Tuning a nanobody against a DUF3892 domain

The surface this nanobody covers runs from a loop, across exposed beta strands, to a helix rich in aromatic side chains. It belongs to a DUF3892 domain-containing protein from Candidatus Saccharibacteria. Every structure and outcome here is computed, and no affinity has been measured.

The target sequence is: MAVRIRAITKPEGDERYEAISHYWANDVRGILIPLERNWFIDWLDANGTYAFVSEDGDEARCDVKYNGHVRFLQTRADASRANNLLNLPRKRL

The starting nanobody sequence is: QVQLVESGGGLVQAGGSLRLSCAASERTSGIAAMGWFRQAPGKEREFVAAIVYLGGNTDYADSVKGRFTISRDNNKNTISLQMNSLKPEDTAVYYCAAQRSGSRFRGAESYDHWGQGTQVTVSS

In silico complex, binder last:
Amino acid sequence: MAVRIRAITKPEGDERYEAISHYWANDVRGILIPLERNWFIDWLDANGTYAFVSEDGDEARCDVKYNGHVRFLQTRADASRANNLLNLPRKRL
Amino acid sequence: QVQLVESGGGLVQAGGSLRLSCAASERTSGIAAMGWFRQAPGKEREFVAAIVYLGGNTDYADSVKGRFTISRDNNKNTISLQMNSLKPEDTAVYYCAAQRSGSRFRGAESYDHWGQGTQVTVSS
């Protein structure tokens, strides 16, 4: 149903949400796979669902944002919690 | 490297059935989707079917919808294509393909790994 993002791919040193190229989630096999940003956003929309980040049982939803050039996922503003896309482990393709 | 091995091709009469299988090597971490393409003599390689592992979604070319079924088995990274009600225009070399990033793109350019192909010939 909703998709937990467990890792991200982005250029080192770029700390913008829109710099994330891939989100990583477990698939129906239980394997952690990379999901290209545009495809994943389209998939979430087509399935009427959302992505989230989770730490220690706490969840933070991700919103789809558009900056005039690209669509991207952004964790809801919660500067007081550790649940943030940009705090997730990095994974290379 | 991912290695893909197809099996199950052959000669069959129109109206008949074949089942293709494709096994991916155990070195296939990060495969997000697998699919089948085909290429008939004198034609471009065309999309047949794919399965996307995130939600288990399947997609089919209009020309095979209702006749072909792509499935995965309990062994990870293995897919099959059940081909029913075969027609002479289904004659082609069938290729198994895999992509590492999750994409529903039907173009061959989005697939990173390809098998050798298996011939399917449907006689009238």
């Amino acid at each position: 149903m909703a998709v937990r993002i467990r890792a991200i791919t982005k250029p080192e040193g770029d700390e913008r949400y829109e710099a994330i190229s891939h989100y990583w989630a477990n698939d129906v096999r239980g394997i952690l796979i990379p999901l290209e940003r545009n495809w994943f956003i389209d998939w979430l929309d087509a399935n009427g669902t959302y992505a989230f980040v989770s730490e220690d049982g706490d969840e933070a939803r991700c919103d789809v944002k558009y900056n005039g050039h690209v669509r991207f996922l952004q964790t809801r503003a919660d500067a007081s919690r550790a649940n943030n896309l940009l705090n997730l482990p990095r994974k290379r393709l | 490297q991912v290695q893909l091995v197809e099996s199950g091709g052959g000669l069959v009469q129109a109206g008949g059935s074949l089942r293709l299988s494709c096994a991916a090597s155990e070195r296939t971490s990060g495969i997000a989707a697998m699919g089948w393409f085909r290429q008939a003599p004198g034609k471009e390689r065309e999309f047949v079917a794919a399965i996307v592992y995130l939600g288990g979604n399947t997609d089919y070319a209009d020309s095979v919808k209702g006749r072909f079924t792509i499935s995965r088995d309990n062994n990870k990274n293995t897919i099959s294509l059940q081909m029913n009600s075969l027609k002479p225009e289904d004659t082609a070399v069938y290729y198994c393909a895999a992509q590492r990033s999750g994409s529903r793109f039907r173009g061959a350019e989005s697939y990173d790994h390809w098998g050798q192909g298996t011939q399917v010939t449907v006689s009238s």

Residues are numbered sequentially along each chain, without an antibody numbering scheme. At the outset, CDR2 supplies most of the contact, spanning the target from D27 and R29 to W39 and W43. Each step mutates the baseline, meaning the best design so far, and is compared with it.

The first step changes the nanobody's I to D at position 31, N to F at position 57 and S to H at position 101. I31 makes a backbone hydrogen bond to the target's R29, N57 packs against and hydrogen bonds to its W43, and S101 grazes its H22, P34 and E36. The variant is predicted to bind far more weakly and has no reliable pose. Phenylalanine cannot keep a side-chain hydrogen bond, but any of the three mutations could be responsible.

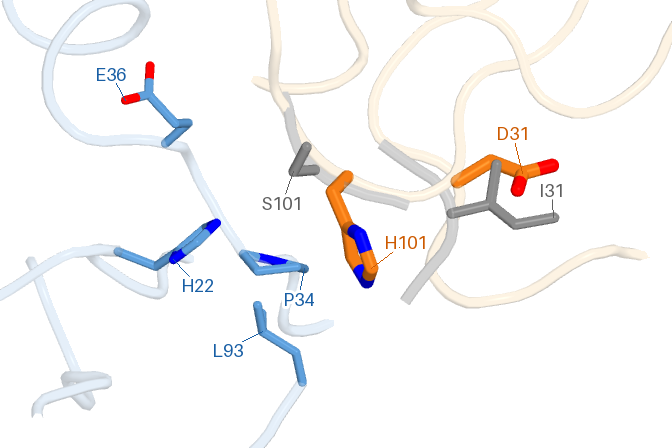
S to H at position 101 and I to D at position 31 with target H22, P34, E36 and L93; old side chains are gray, new ones orange and target residues blue. Dashes in these pictures mark polar contacts in a single prediction; the discussion ignores those that don't recur across predictions.

Next come V to I at position 52, L to F at position 54 and R to I at position 104. V52 rests on the target's W39, L54 nestles among its L35, W39, F40 and W43, and R104 has no lasting contact. Predicted affinity is lower, and the complex is too uncertain to read. Enlarging two CDR2 side chains may crowd the aromatic patch.

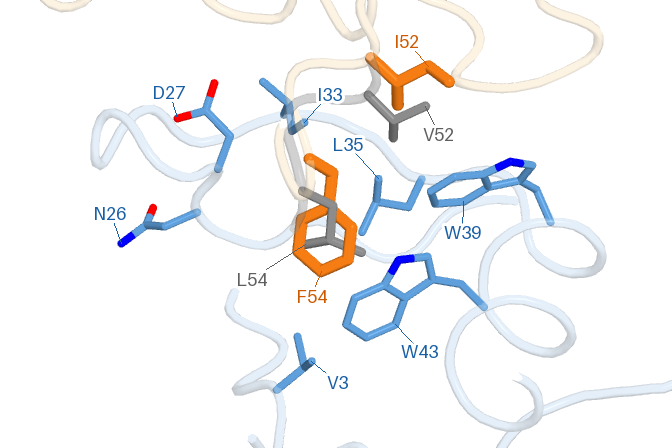
L to F at position 54 and V to I at position 52, with target residues including L35, W39 and W43.

Y to N at position 53 replaces a CDR2 ring that lies against the target's D27 and R29, while its backbone hydrogen bonds to that of V28. Predicted affinity is much lower, with no dependable placement. Asparagine has the same backbone groups, so the lost packing surface is the likelier cause.

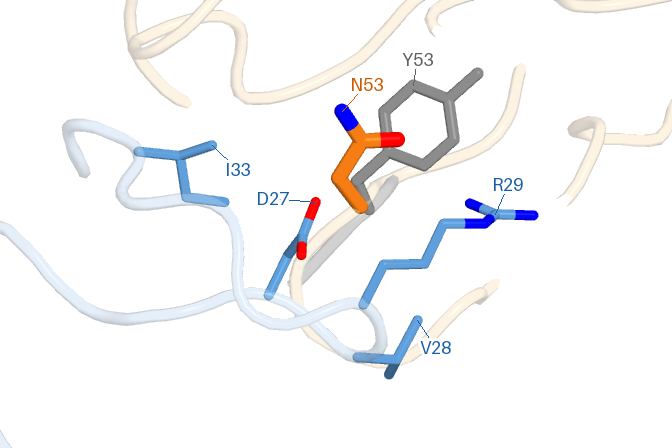
Y to N at position 53, with target D27, V28, R29 and I33.

A to P at position 108 alters a CDR3 residue that makes no consistent contact with the target. Predicted affinity is essentially unchanged, and the baseline stays. The proline also stands clear of the target, and the loop appears to tolerate its rigidity without gaining from it.

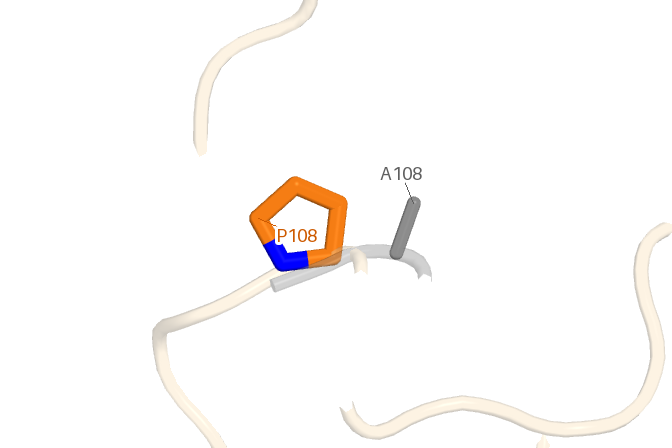
A to P at position 108, with no target residue near enough to draw.

The following step combines L to V at position 54, S to F at position 103 and R to N at position 104. L54 sits in the target's hydrophobic patch, S103 brushes its W39, and R104 is free of steady contacts. This design is predicted to bind much more weakly and cannot be placed with confidence. Valine may fall short of the surface that leucine reaches, though the bulky F103 is also a suspect.

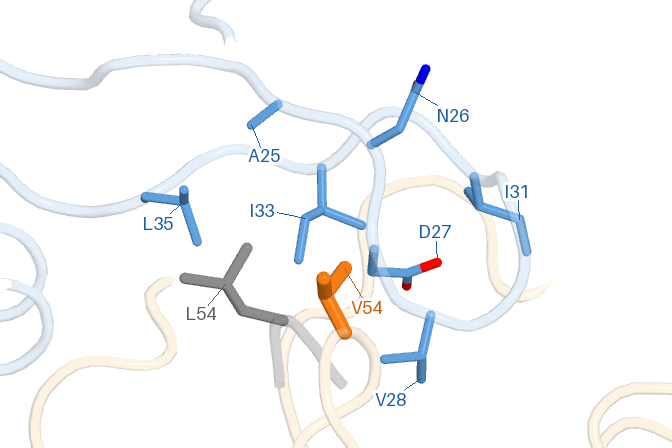
L to V at position 54, laid onto the earlier design's pose, with target residues including D27, V28, I33 and L35.

G to Y at position 102 puts a ring where CDR3 skims the target's P34, L35, E36 and W39. Predicted affinity is lower, and no trustworthy pose emerges. The loop probably passes too close to the target here to fit so large a side chain.

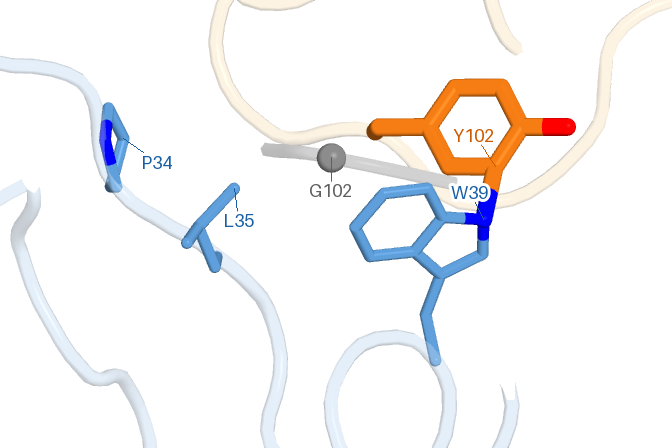
G to Y at position 102, with target P34, L35 and W39.

Another step joins V to T at position 52, S to T at position 103 and R to D at position 104. V52 packs against the target's W39, S103 only just reaches it, and R104 holds no contact. The variant is predicted to bind more weakly, and its pose is unclear. Threonine at 52 would set a hydroxyl against a hydrophobic ring, a plausible cost that cannot be separated from the CDR3 mutations.

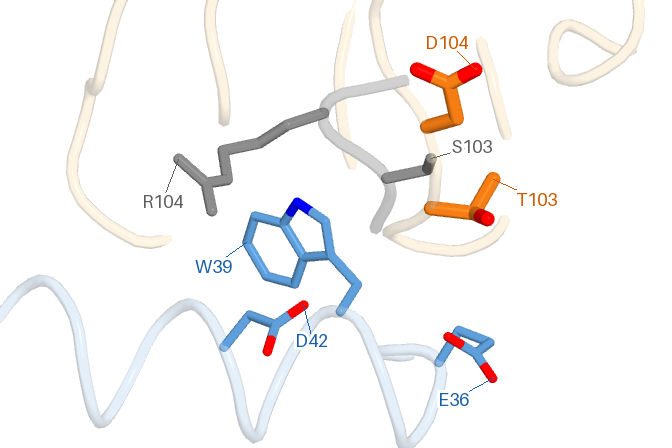
S to T at position 103 and R to D at position 104, with target E36, W39 and D42.

N to F at position 57 now appears alone, replacing the amide that lies against the target's W43 and hydrogen bonds to it. Predicted affinity is lower, again without a reliable pose. A nearby tryptophan does not automatically call for another ring: this position seems better served by a compact polar group.

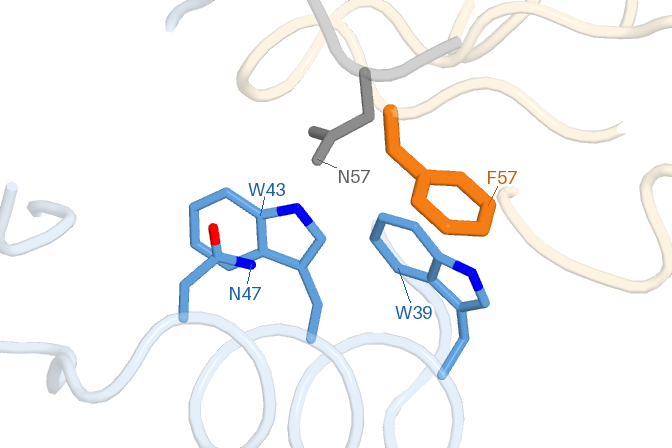
N to F at position 57, with target W39, W43 and N47.

S to V at position 103 changes a residue in faint contact with the target's W39. The design is predicted to bind more weakly, and its placement is uncertain. Losing the hydroxyl might matter, but the slender original contact does not explain the result.

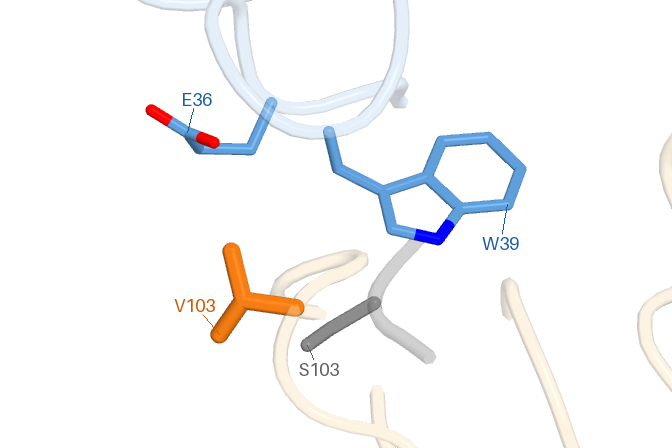
S to V at position 103, with target E36 and W39.

With Y to L at position 53, a branched aliphatic chain replaces the ring lying along the target's D27 and R29. Predicted affinity is far lower, and the model settles on no convincing pose. Hydrophobicity alone seems insufficient, perhaps because a flat ring suits the extended arginine side chain better.

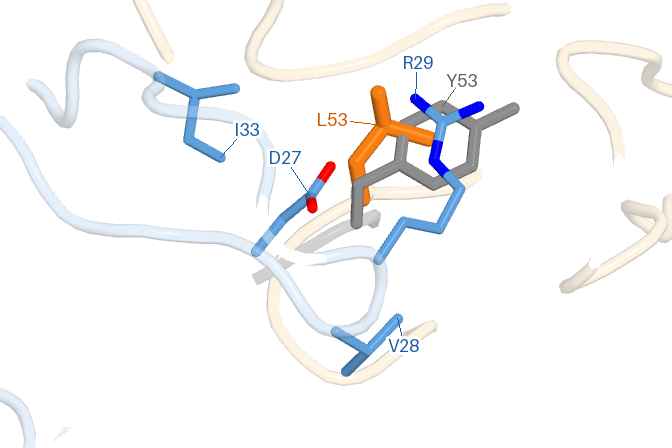
Y to L at position 53, with target D27, V28, R29 and I33.

Y to E at position 53 comes with R to K at position 100 and R to K at position 104. Y53 contacts the target's D27, V28 and R29, R100 grazes its P34 and L93, and R104 has no steady partner. The variant is predicted to bind more weakly and lacks a dependable pose. Glutamate could pair with R29, but it gives up the ring and brings negative charge near D27. The lysines' share is unknown.

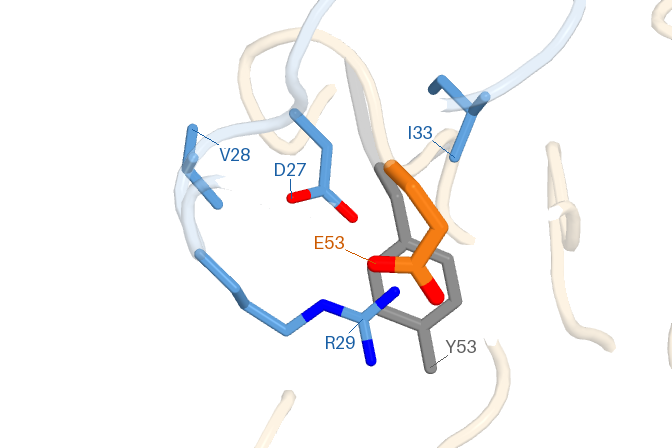
Y to E at position 53, with target D27, V28, R29 and I33.

G to R at position 107 changes a CDR3 residue with no lasting target contact. This design is predicted to bind more tightly and becomes the baseline. R107 makes no steady contact either, although the nanobody's G30 gains a backbone hydrogen bond with the target's L32. The effect is presumably indirect, perhaps through a less flexible CDR3, and the contacts do not settle it.

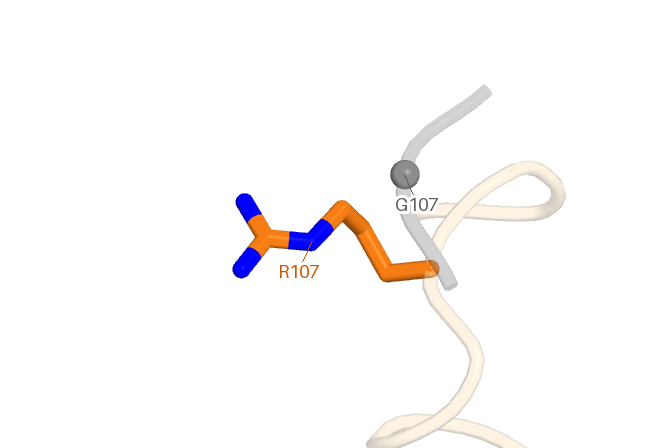
G to R at position 107, with no target residue near enough to draw.

On this baseline, V to F at position 52 enlarges the side chain resting on the target's W39. Predicted affinity is much lower, and no credible pose remains. The ring probably overfills the space. Along with the less conclusive isoleucine and threonine variants, this suggests a position suited to a small nonpolar residue.

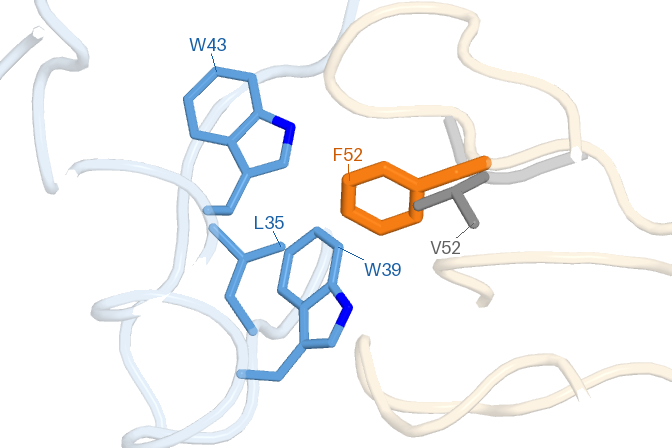
V to F at position 52, with target L35, W39 and W43.

S to T at position 103 is tried alone, with S103 now lying against the target's E36. Predicted affinity is higher, and the mutation is kept. T103 touches the same glutamate, so the gain may come from adding a methyl group while keeping the hydroxyl that valine lacks. The valine variant and the earlier combination containing T103 were built on the starting design, however, so those comparisons are loose.

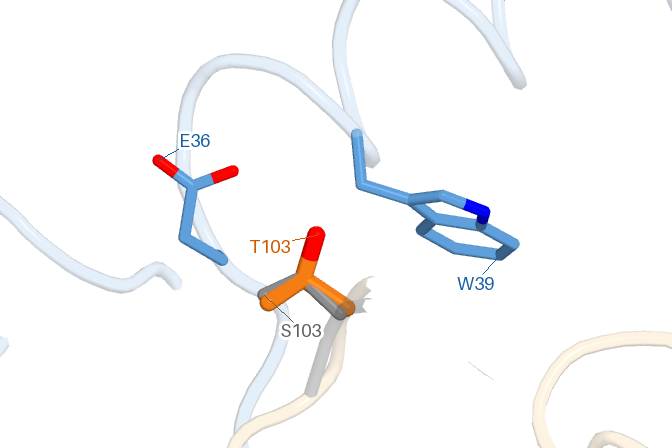
S to T at position 103, with target E36 and W39.

I to R at position 31 changes the CDR1 residue whose backbone hydrogen bonds to the target's R29. The variant is predicted to bind more weakly. R31 retains that bond, so the contacts offer no explanation. Isoleucine may support the loop's shape better than a charged residue, which would also fit the earlier variant with aspartate here.

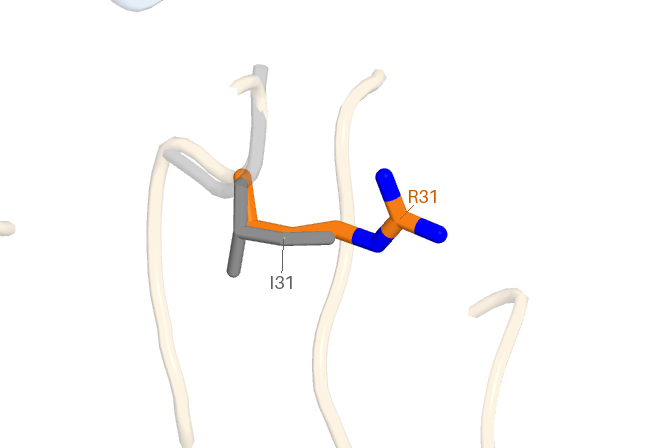
I to R at position 31, with no target residue near enough to draw.

Y to F at position 53 removes just the hydroxyl from the residue that meets the target's D27, V28 and R29. Predicted affinity is lower. F53 still touches D27 but loses R29 and the backbone bond to V28, and the nanobody's I31 also lets go of R29. Its A32 now meets the target's P34, while its framework R72 forms a salt bridge with D27 but comes close to the like-charged R29. The interface appears to shift, suggesting that both ring and hydroxyl help seat this loop.

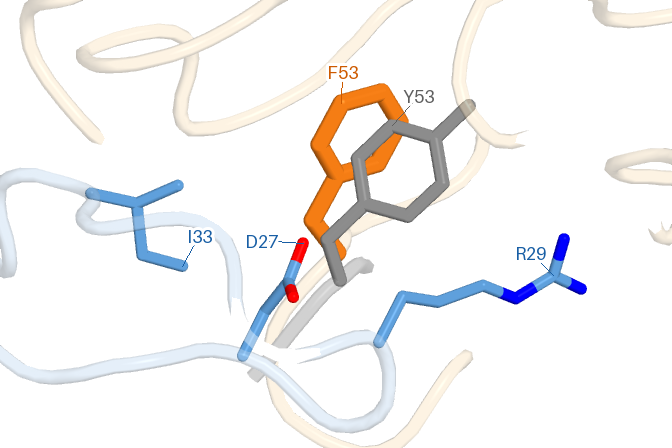
Y to F at position 53, with target D27, R29 and I33.

S to V at position 101 replaces a CDR3 residue that now has a backbone hydrogen bond to the target's H22. The design is predicted to bind far more tightly and becomes the baseline. V101 packs against the target's P34, the nanobody's G102 gains a backbone hydrogen bond with that proline, and its T103 gains one to W39. The H22 bond goes, as do the contacts of G30 with target L32 and T103 with target E36. Valine offers nonpolar surface and favors an extended backbone, which probably helps align CDR3 with the target strand.

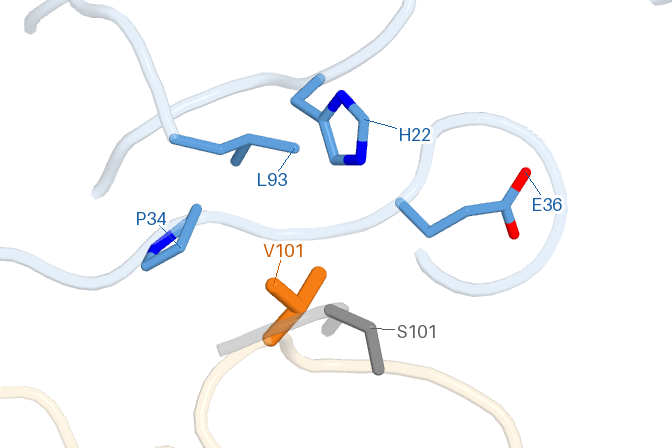
S to V at position 101, with target H22, P34, E36 and L93.

G to A at position 102 is combined with R to D at position 104 and F to G at position 105. G102 pairs its backbone with the target's P34 and E36, R104 brushes its W39, and F105 packs against that tryptophan. Predicted affinity is higher, and all three mutations carry forward. A102 keeps the backbone bonds and adds packing against L35 and W39, D104 still only brushes W39, and G105 has no steady contact. The nanobody's N57 also gains a hydrogen bond to the target's N47. A methyl group may fit where tyrosine could not, but no variant isolates its contribution.

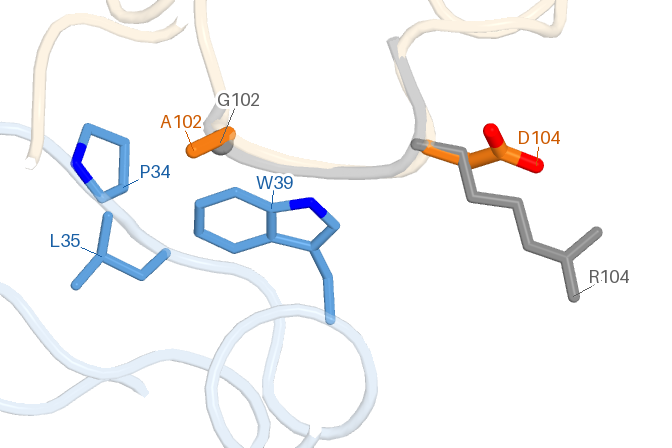
G to A at position 102 and R to D at position 104, with target P34, L35 and W39.

A to F at position 32 enlarges a CDR1 residue that now rests against the target's I33. The variant is predicted to bind much more weakly and has no reliable pose, so the baseline stands. The ring probably finds too little room beside the target strand.

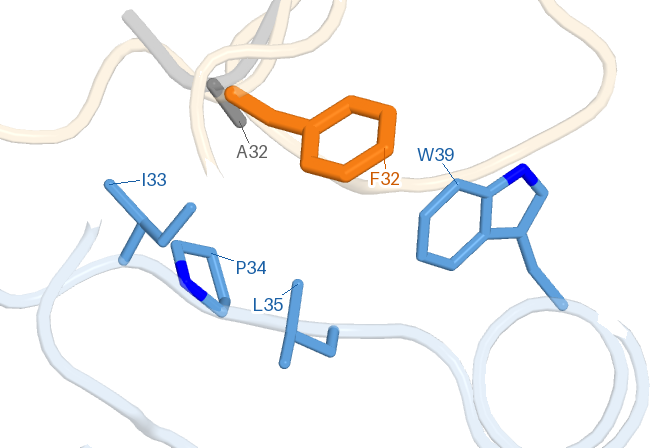
A to F at position 32, with target I33, P34, L35 and W39.

The best design overall therefore carries V101, A102, T103, D104, G105 and R107, all in CDR3. It is predicted to bind far more tightly than the starting nanobody, and its interface is modelled with confidence.

Its sequence is: QVQLVESGGGLVQAGGSLRLSCAASERTSGIAAMGWFRQAPGKEREFVAAIVYLGGNTDYADSVKGRFTISRDNNKNTISLQMNSLKPEDTAVYYCAAQRVATDGRRAESYDHWGQGTQVTVSS

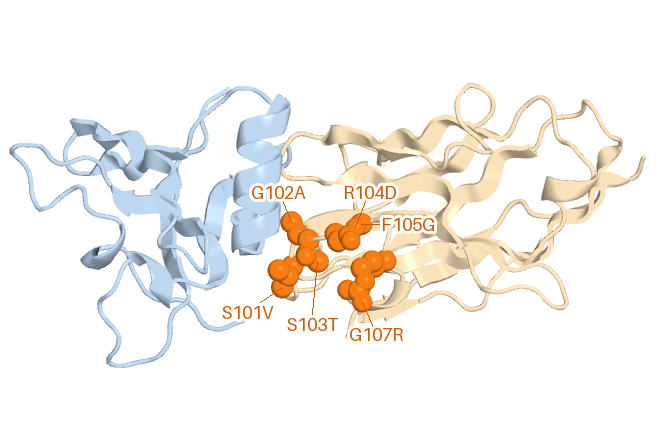
The final complex, with the target pale blue, the nanobody pale orange and side chains that differ from the start as orange spheres.

For this target, the predictions favor keeping CDR2 intact. Tyrosine at binder position 53 lies along the target's D27 and R29 and pairs its backbone with V28. Valine at 52 and leucine at 54 supply modestly sized nonpolar side chains for the patch around target W39, while asparagine at 57 hydrogen bonds to target W43 and N47. In CDR1, isoleucine at 31 keeps a backbone bond to target R29, and a small alanine at 32 fits against target I33.

In CDR3, the predictions favor compact residues that let the backbone follow the target from P34 to W39. Valine at 101, the clearest single gain, packs against target P34, E36 and L93. It is followed by alanine at 102, supported only as part of a combination, and threonine at 103. Arginine at 107 is favored without a direct contact. The changes to avoid are large rings at 32, 52, 57 and 102, arginine at 31, and replacing the tyrosine at 53, even with phenylalanine.